The target is a phosphatidylinositol-4-phosphate 5-kinase from an unclassified Campylobacter, possibly a single domain of it.

Target sequence: MIPYNEDYQIYGIKREFYPNGSLKSELSYKTGRPDGISREFYENGHVYEESRYKNGLETEKFVTFYPVDSIQIEGEKLNGNFVGSFKEYYENKQLENEANFNKNGKKRR

Starting nanobody, numbered sequentially along the chain: QVQLVESGGGLVQAGGSLKVSCAASGRTYNGPSIAWFRQAPGKEREFVSGITYDGSTEYADSVKGRFTISRDNTKNTVSLQMDSLKPEDTAVYYCAAIPTRYTLSENEDQYLYWGQGTQVTVSS

A model of the two together, with the target as the first chain:
Amino acid sequence: MIPYNEDYQIYGIKREFYPNGSLKSELSYKTGRPDGISREFYENGHVYEESRYKNGLETEKFVTFYPVDSIQIEGEKLNGNFVGSFKEYYENKQLENEANFNKNGKKRR
Amino acid sequence: QVQLVESGGGLVQAGGSLKVSCAASGRTYNGPSIAWFRQAPGKEREFVSGITYDGSTEYADSVKGRFTISRDNTKNTVSLQMDSLKPEDTAVYYCAAIPTRYTLSENEDQYLYWGQGTQVTVSS
């Protein structure tokens, strides 16, 4: 069910489901654009990805998880681009990769 | 991690066509936006085309109307059909991924996963 406002714009939470009926995603909308928290889920019900949107663009904290709830990727976004610290982990929680971005999304060398 | 493998490069005459493909695999492949970059001899690497998870596309001006990007999410592949090829299109073509579903960037620094590249050579 996709909620609508007076102008038939998407408003509220859009949900998608796997063929077996389990929740696949929740995406918050305002004025027809992603705005607020978004979650994607594995079929087992655990969160795959959590992100935040403002006016259709990803912003602030971005986190993904392995199916066993350990963190896979964590970072920060501004206007859809990674900024600041980015970290990626193996399933055993050891750091696999890291990067740092300035406010314009360029990597620090 | 996302692993990217390019294929389909080769030698072709000017005016000809070639298709390059990018196979994505790994734990987060079901969501990244994918783009093609290319690097010609003596030049900096440049954005060619990209496609979001939901199918929105972008093209560099130099390839609009000649190149077509597509993706098959059931096979985790992204393809770039290159028509009306010119000697200036000669380059190593790289596929790259950014872990975001709905945003593309022409800024190569935003792409965290890269393939090894495939050579495309267009002869006169």

All structures and outcomes described here were computed by a model, and none has been tested experimentally.

## Mutant 1: Tyr102 and Gln110

Changing Tyr102 to Arg and Gln110 to Asn, both in the binder's CDR3 loop, left predicted binding essentially unchanged. Tyr102 had only grazed the target, whereas arginine formed salt bridges with its Glu40, Glu49 and Glu58 in a shifted pose. The shorter Asn110 lost glutamine's contact with target Asn81 and its hydrogen bond to the Phe82 backbone. A gain and a loss may have cancelled, and the starting design remained the current lead.

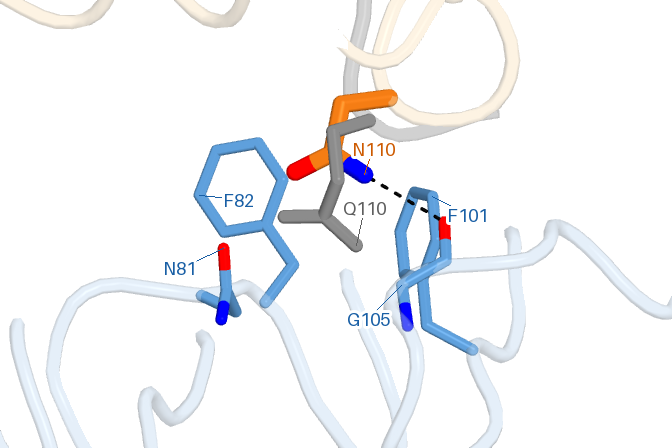
Gln110 to Asn near target Asn81, Phe82 and Gly105, with the old side chain gray, the new one orange and target residues blue. Each close-up shows one of several predicted models, with close polar atoms joined by dashes; the description keeps to bonds found in a majority of the models.

## Mutant 2: Tyr102 and Tyr113

Tyr102 to Ala with Tyr113 to Ser, at the end of CDR3, was predicted to be neutral and was not kept. Position 102 had little contact to lose. Ser113 gave up tyrosine's hydrogen bond to target Glu88, but the binder's Arg27 paired with that glutamate, perhaps compensating.

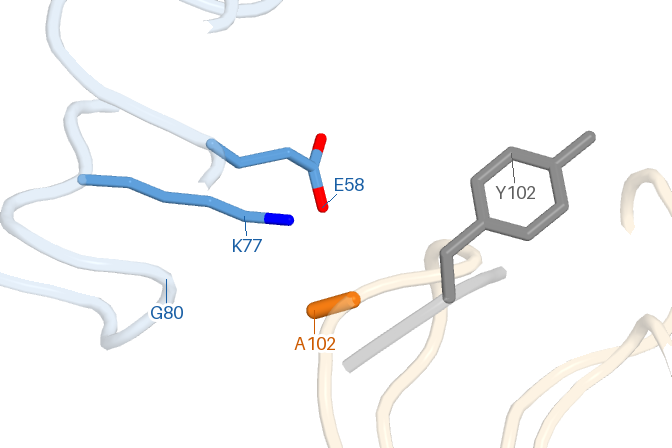
Tyr102 to Ala near target Glu58, Lys77 and Gly80, with the old binder laid onto the new pose.

## Mutant 3: Arg101 and Asp109

The mutant carrying Arg101 to Ile and Asp109 to Ser in CDR3 was predicted to bind worse. Isoleucine still lay against target Glu40 but had no charge for a salt bridge. Serine lost aspartate's close fit to target Lys106 and Lys107, including a hydrogen bond to the Lys107 backbone. Either loss could have been responsible.

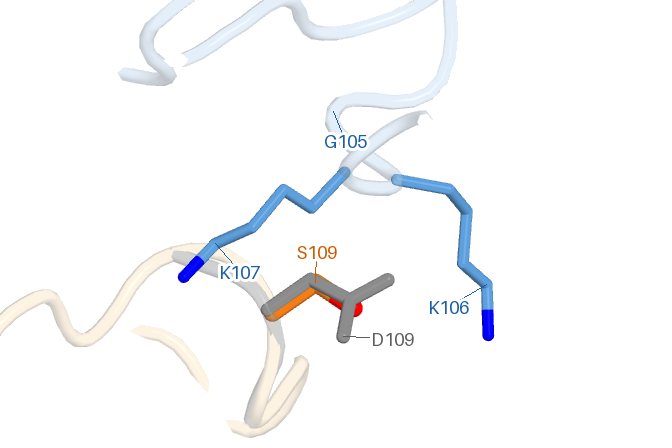
Asp109 to Ser beside target Gly105, Lys106 and Lys107.

## Mutant 4: Asp109 and Gln110

Asp109 to Thr together with Gln110 to Asn gave a large predicted loss. The model could not place this binder reliably, so its contacts are unknown. The original neighbors had both hydrogen-bonded to the target's backbone, and altering them together may have removed an anchor.

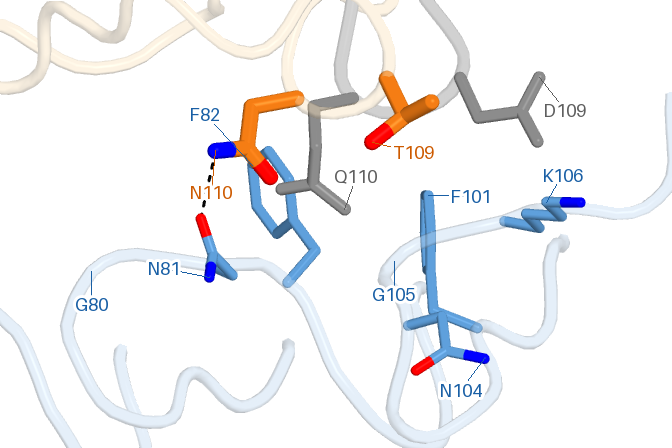
Asp109 to Thr and Gln110 to Asn near target Asn81, Phe82, Gly105 and Lys106.

## Mutant 5: Arg101 and Thr103

With Arg101 to Lys and Thr103 to Leu in CDR3, predicted binding was reduced. Lysine preserved the salt bridge to target Glu40, and leucine sat more closely against target Gly80 than threonine had. These contacts do not explain the loss.

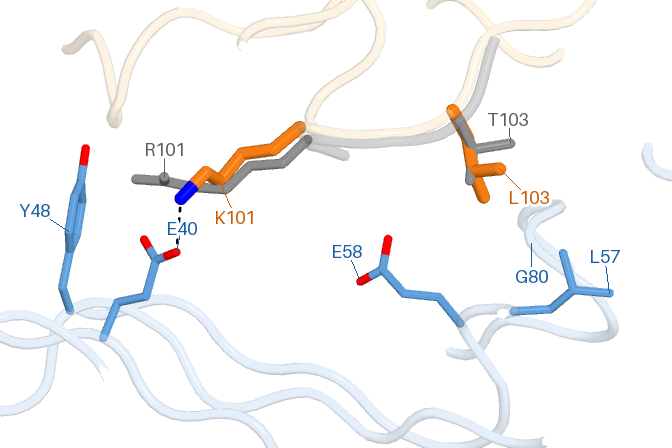
Arg101 to Lys and Thr103 to Leu near target Glu40, Tyr48 and Gly80.

## Mutant 6: Arg101 and Gln110

Combining Arg101 to Lys with Gln110 to Asn was computed to be strongly unfavorable. No dependable binding geometry emerged. Both edits conserve chemical class, but lysine lacks arginine's broad hydrogen-bonding head and asparagine is a carbon shorter than glutamine, so shape and reach may have mattered.

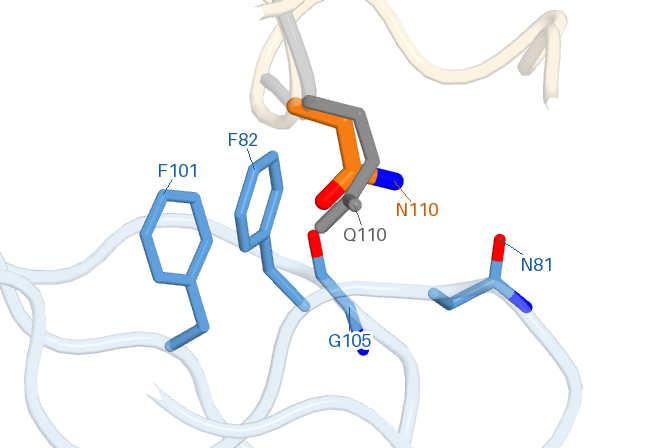
Gln110 to Asn near target Asn81, Phe82, Phe101 and Gly105.

## Mutant 7: Arg27 and Tyr113

Arg27 to Ser in CDR1, paired with Tyr113 to Met, made little difference to predicted binding. Arg27's links to target Tyr66 and Glu96 disappeared, as did Tyr113's to Glu88. New hydrogen bonds, from binder Thr28 to target Gln72 and binder Arg101 to target Tyr48, may have made up for them. The starting design was still the current lead.

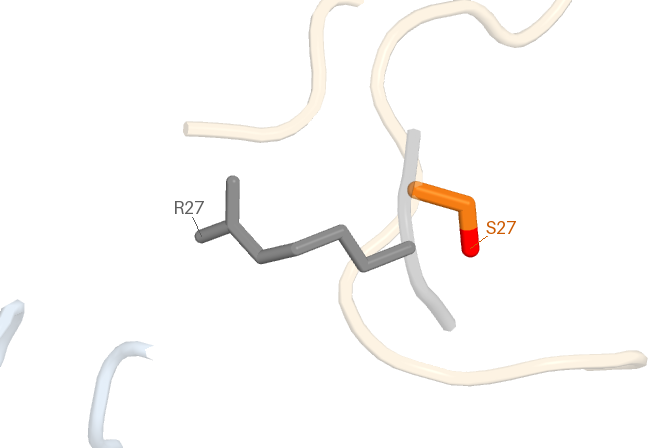
Arg27 to Ser, with the old binder laid onto the new pose and no target residue close enough to draw.

## Mutant 8: Ile98 and Tyr102

Predicted binding was improved by Ile98 to Val and Tyr102 to Arg in CDR3, and this mutant became the current lead. Arg102 again reached the target's acidic cluster of Glu40, Glu49 and Glu58, a natural match for a long, positive side chain, and hydrogen-bonded to target Tyr53. The pose shifted, and valine, although smaller, rested more firmly on target Phe82.

Unlike mutant 1, this design retained Gln110. That fits the idea that Asn110 had masked a benefit from arginine, although Val98 may also have contributed.

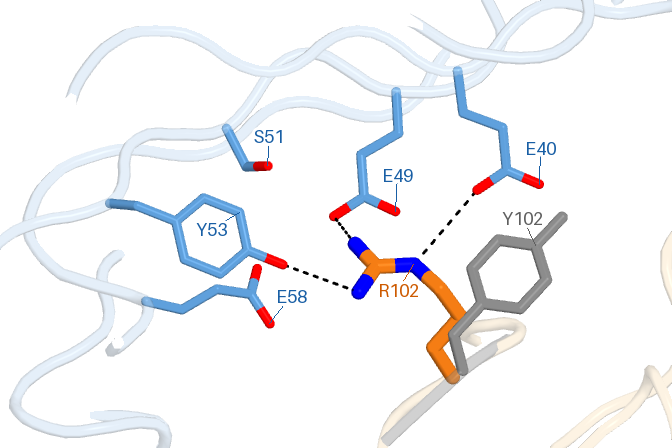
Tyr102 to Arg among target Glu40, Glu49, Tyr53 and Glu58, with the old binder laid onto the new pose.

## Mutant 9: Arg101 and Thr103

Arg101 to Glu with Thr103 to Ile was predicted to be deleterious relative to the new lead. The salt bridge to target Glu40 gave way to a probably repulsive pairing of negative charges. Isoleucine, which has no hydroxyl, also lost threonine's hydrogen bond to target Lys77 and its contact with Phe82.

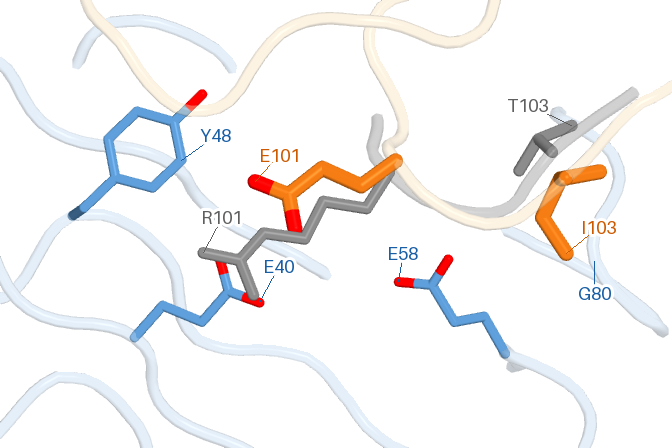
Arg101 to Glu and Thr103 to Ile near target Glu40, Tyr48 and Gly80, with the old binder laid onto the new pose.

## Mutant 10: Pro99 and Thr100

A predicted loss followed Pro99 to Tyr and Thr100 to Met in CDR3. Proline had nestled against target Ile73, Phe86 and Glu88, while tyrosine found no lasting partner. Methionine gained contact with target Phe62, Thr64 and Phe82, but the pose moved and binder Arg101 lost its salt bridge to Glu40. The added packing apparently did not offset these disruptions.

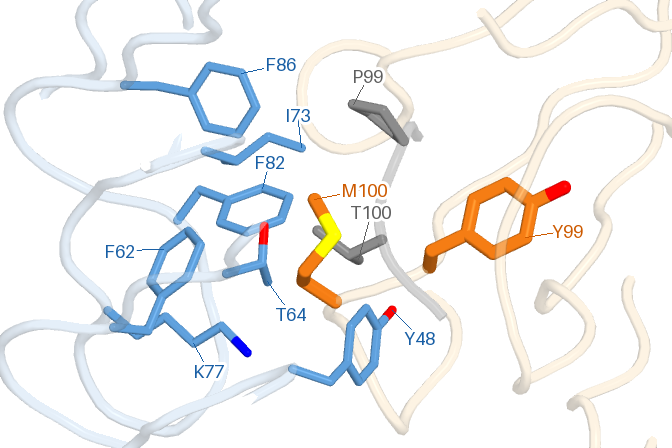
Pro99 to Tyr and Thr100 to Met near target Phe62, Ile73, Phe82 and Phe86.

## Mutant 11: Thr103 and Tyr113

Thr103 to Pro plus Tyr113 to Gln reduced predicted binding. Neither new residue engaged the target consistently, so threonine's hydrogen bond to its Lys77 and tyrosine's to its Glu88 and Asn97 were lost. Earlier tolerance at position 113 makes the proline suspect, though those mutants had a different parent.

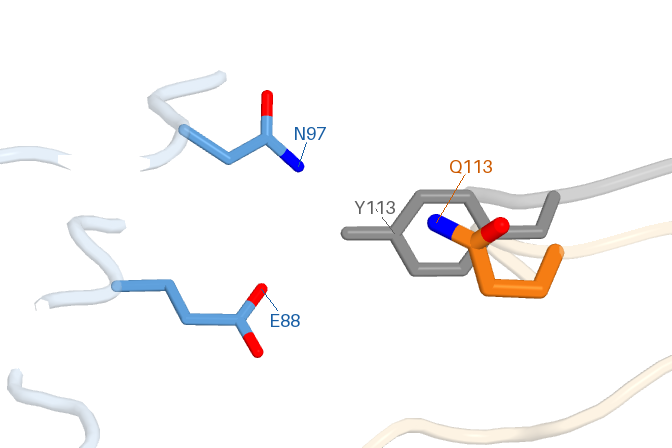
Tyr113 to Gln near target Glu88 and Asn97.

## Mutant 12: Thr100 and Tyr111

Thr100 to Lys and Tyr111 to Ile in CDR3 were together predicted to be neutral, leaving the current lead in place. Lysine formed salt bridges with target Glu49 and Glu58, but it sat near the positive target Lys77, and binder Arg102 lost Glu49. The extra charge may largely have competed for existing partners. Position 111 also lost its backbone hydrogen bond to target Lys107.

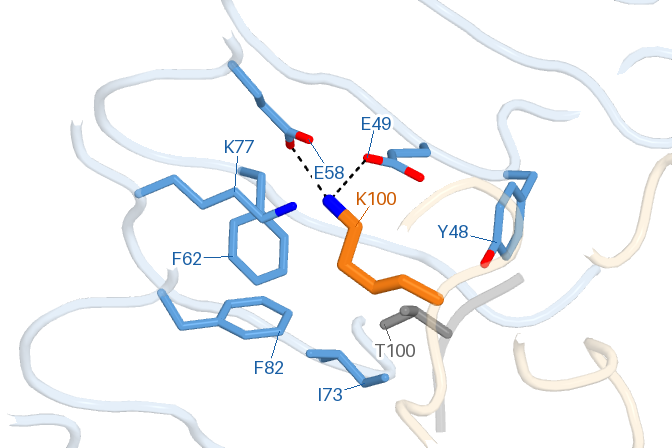
Thr100 to Lys near target Glu49, Glu58, Phe62 and Lys77.

## Mutant 13: Arg102 and Asp109

With Arg102 to Ile and Asp109 to Thr, the binder was predicted to bind far worse. Its placement was too uncertain to read contacts from. The edits removed the charges that had paired with the target's acidic cluster and its Lys106, plausibly loosening CDR3 at separate sites.

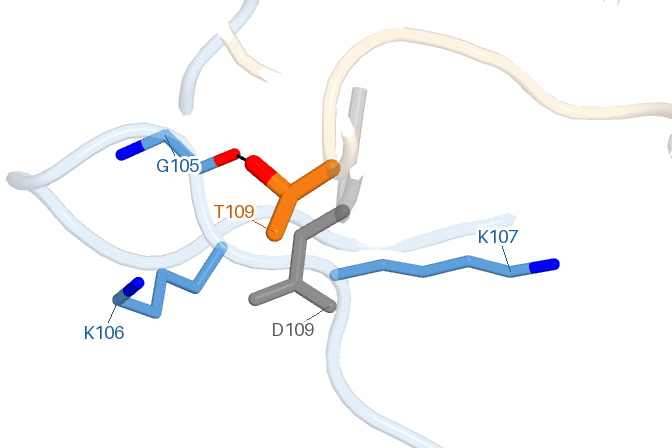
Asp109 to Thr beside target Gly105, Lys106 and Lys107.

## Mutant 14: Pro99 and Leu112

Pro99 to Phe with Leu112 to Ile in CDR3 produced a large predicted gain and became the current lead. Phenylalanine only brushed target Gln72, Ile73 and Glu88, and isoleucine met target Phe86 as leucine had, so the edited residues' own contacts do not explain the gain.

Elsewhere, binder Thr100 settled against target Phe82 and Asp109 regained its hydrogen bond to the target Lys107 backbone, while Thr103 lost its bond to target Lys77. The loop may have seated better, but neither edit can be credited alone.

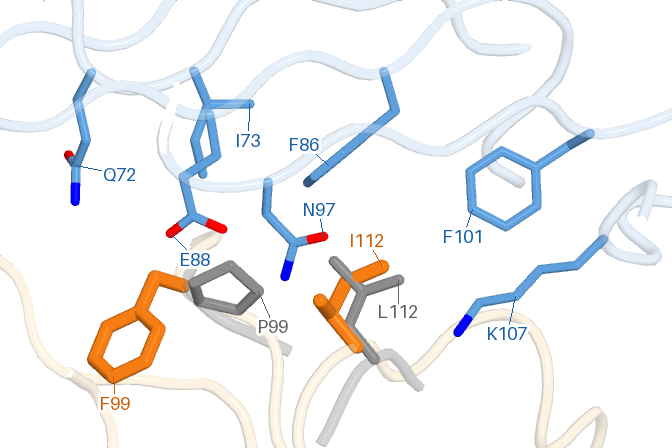
Pro99 to Phe and Leu112 to Ile near target Gln72, Ile73, Phe86 and Glu88.

## Mutant 15: Phe99 and Tyr113

Phe99 to Arg alongside Tyr113 to Leu was computed to be unfavorable. Arg99 formed salt bridges with target Glu88 and Glu96, but binder Arg27 lost those same partners, suggesting an exchange with little net benefit. Leucine also gave up tyrosine's hydrogen bond and packing with Glu88.

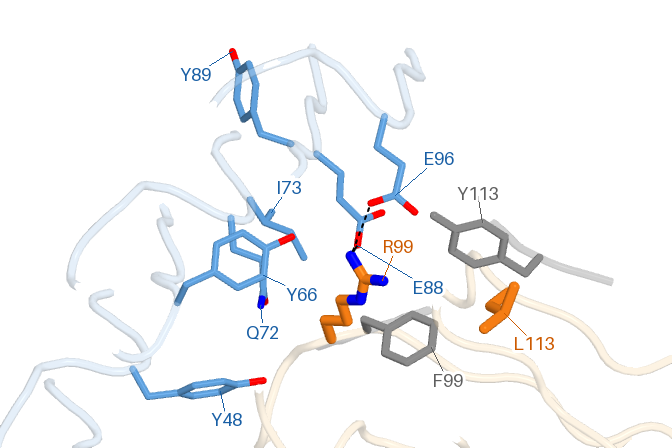
Phe99 to Arg and Tyr113 to Leu near target Gln72, Glu88 and Glu96.

## Mutant 16: Thr100 and Ser105

Predicted binding fell sharply with Thr100 to Asp and Ser105 to Val in CDR3. Aspartate paired with target Lys77 but lay close to the negative Glu58, and in the shifted pose binder Arg102 lost its bridge to that glutamate. Valine, like serine, only skimmed target Asn81, making the new charge the likelier cause.

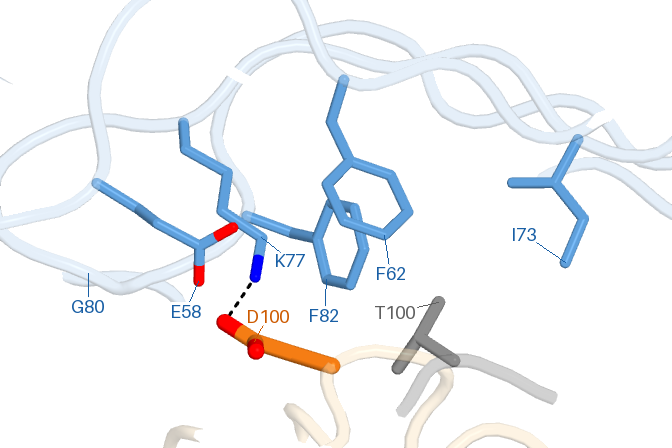
Thr100 to Asp near target Glu58, Lys77 and Phe82.

## Mutant 17: Tyr53 and Gln110

The binder's Tyr53 to Lys in CDR2, combined with Gln110 to Tyr, was predicted to be highly deleterious. The model settled on no trustworthy complex. Binder Tyr53 had made only slight contact with target Tyr48, so replacing the well-connected glutamine with a bulky ring is the more obvious, though unproven, explanation.

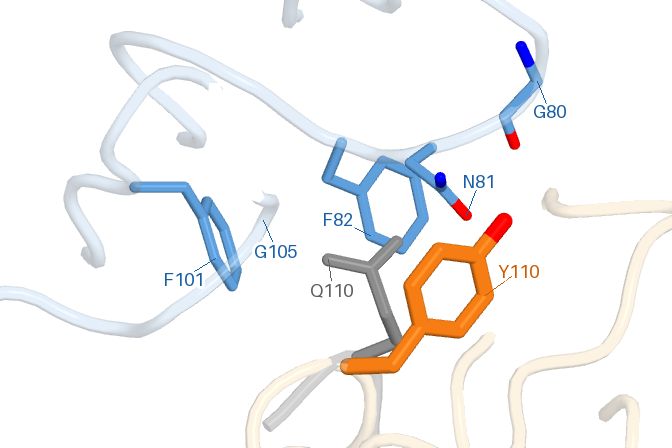
Gln110 to Tyr near target Asn81, Phe82 and Gly105, with the mutant laid onto the earlier design's pose.

## Mutant 18: Ser105 and Gln110

Ser105 to Asn and Gln110 to Asn led to a large predicted loss. Asn105 gained a hydrogen bond to target Asn81, while Asn110 kept the bonds to the target's Phe82 and Gly105 backbone but no longer lay against Asn81. Binder Arg102 lost its bridges to target Glu49 and Glu58. Holding the same backbone with a shorter side chain may have pulled the loop out of position.

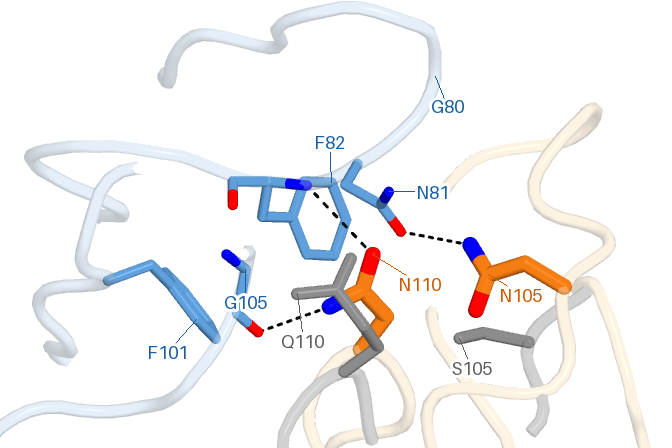
Ser105 to Asn and Gln110 to Asn near target Asn81, Phe82 and Gly105.

## What the predictions favor

The best design was mutant 14, carrying Ile98 to Val, Pro99 to Phe, Tyr102 to Arg and Leu112 to Ile. It was predicted to bind far better than the starting nanobody, with a confidently modelled interface.

Final sequence: QVQLVESGGGLVQAGGSLKVSCAASGRTYNGPSIAWFRQAPGKEREFVSGITYDGSTEYADSVKGRFTISRDNTKNTVSLQMDSLKPEDTAVYYCAAVFTRRTLSENEDQYIYWGQGTQVTVSS

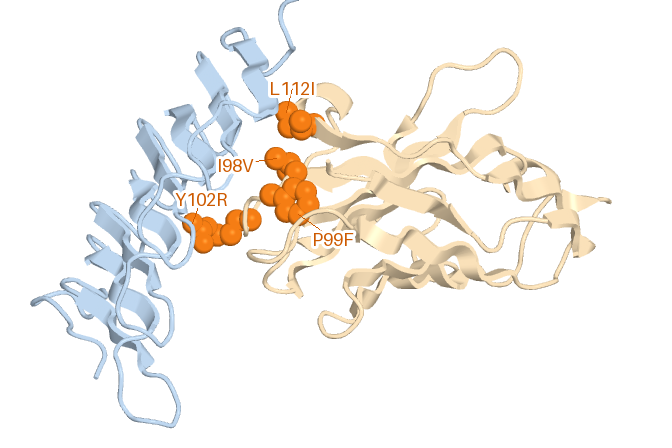
The whole final complex, with the target pale blue, the binder pale orange and side chains that differ from the start as orange spheres.

The predictions favored an interface carried mainly by CDR3, with arginines at binder positions 101 and 102 facing the target's Glu40, Glu49 and Glu58. They also favored Asp109 beside target Lys106 and Lys107, and glutamine at 110, long enough to lie against target Asn81 while bonding to the Phe82 and Gly105 backbone. The nonpolar Val98 and Ile112 covered target Phe82 and Phe86, and Phe99 was favored in combination with Ile112 despite little direct contact. Binder Arg27 and Tyr113 engaged target Glu88, but were replaceable in the starting design.

Because every edit came paired with another, these assignments remain inferences. The predictions argued against negative charge at binder positions 100 and 101, against replacing Arg101, Thr103 or Asp109, and against shortening or enlarging Gln110. Extra positive residues brought no predicted gain when they took over glutamates that the binder already held.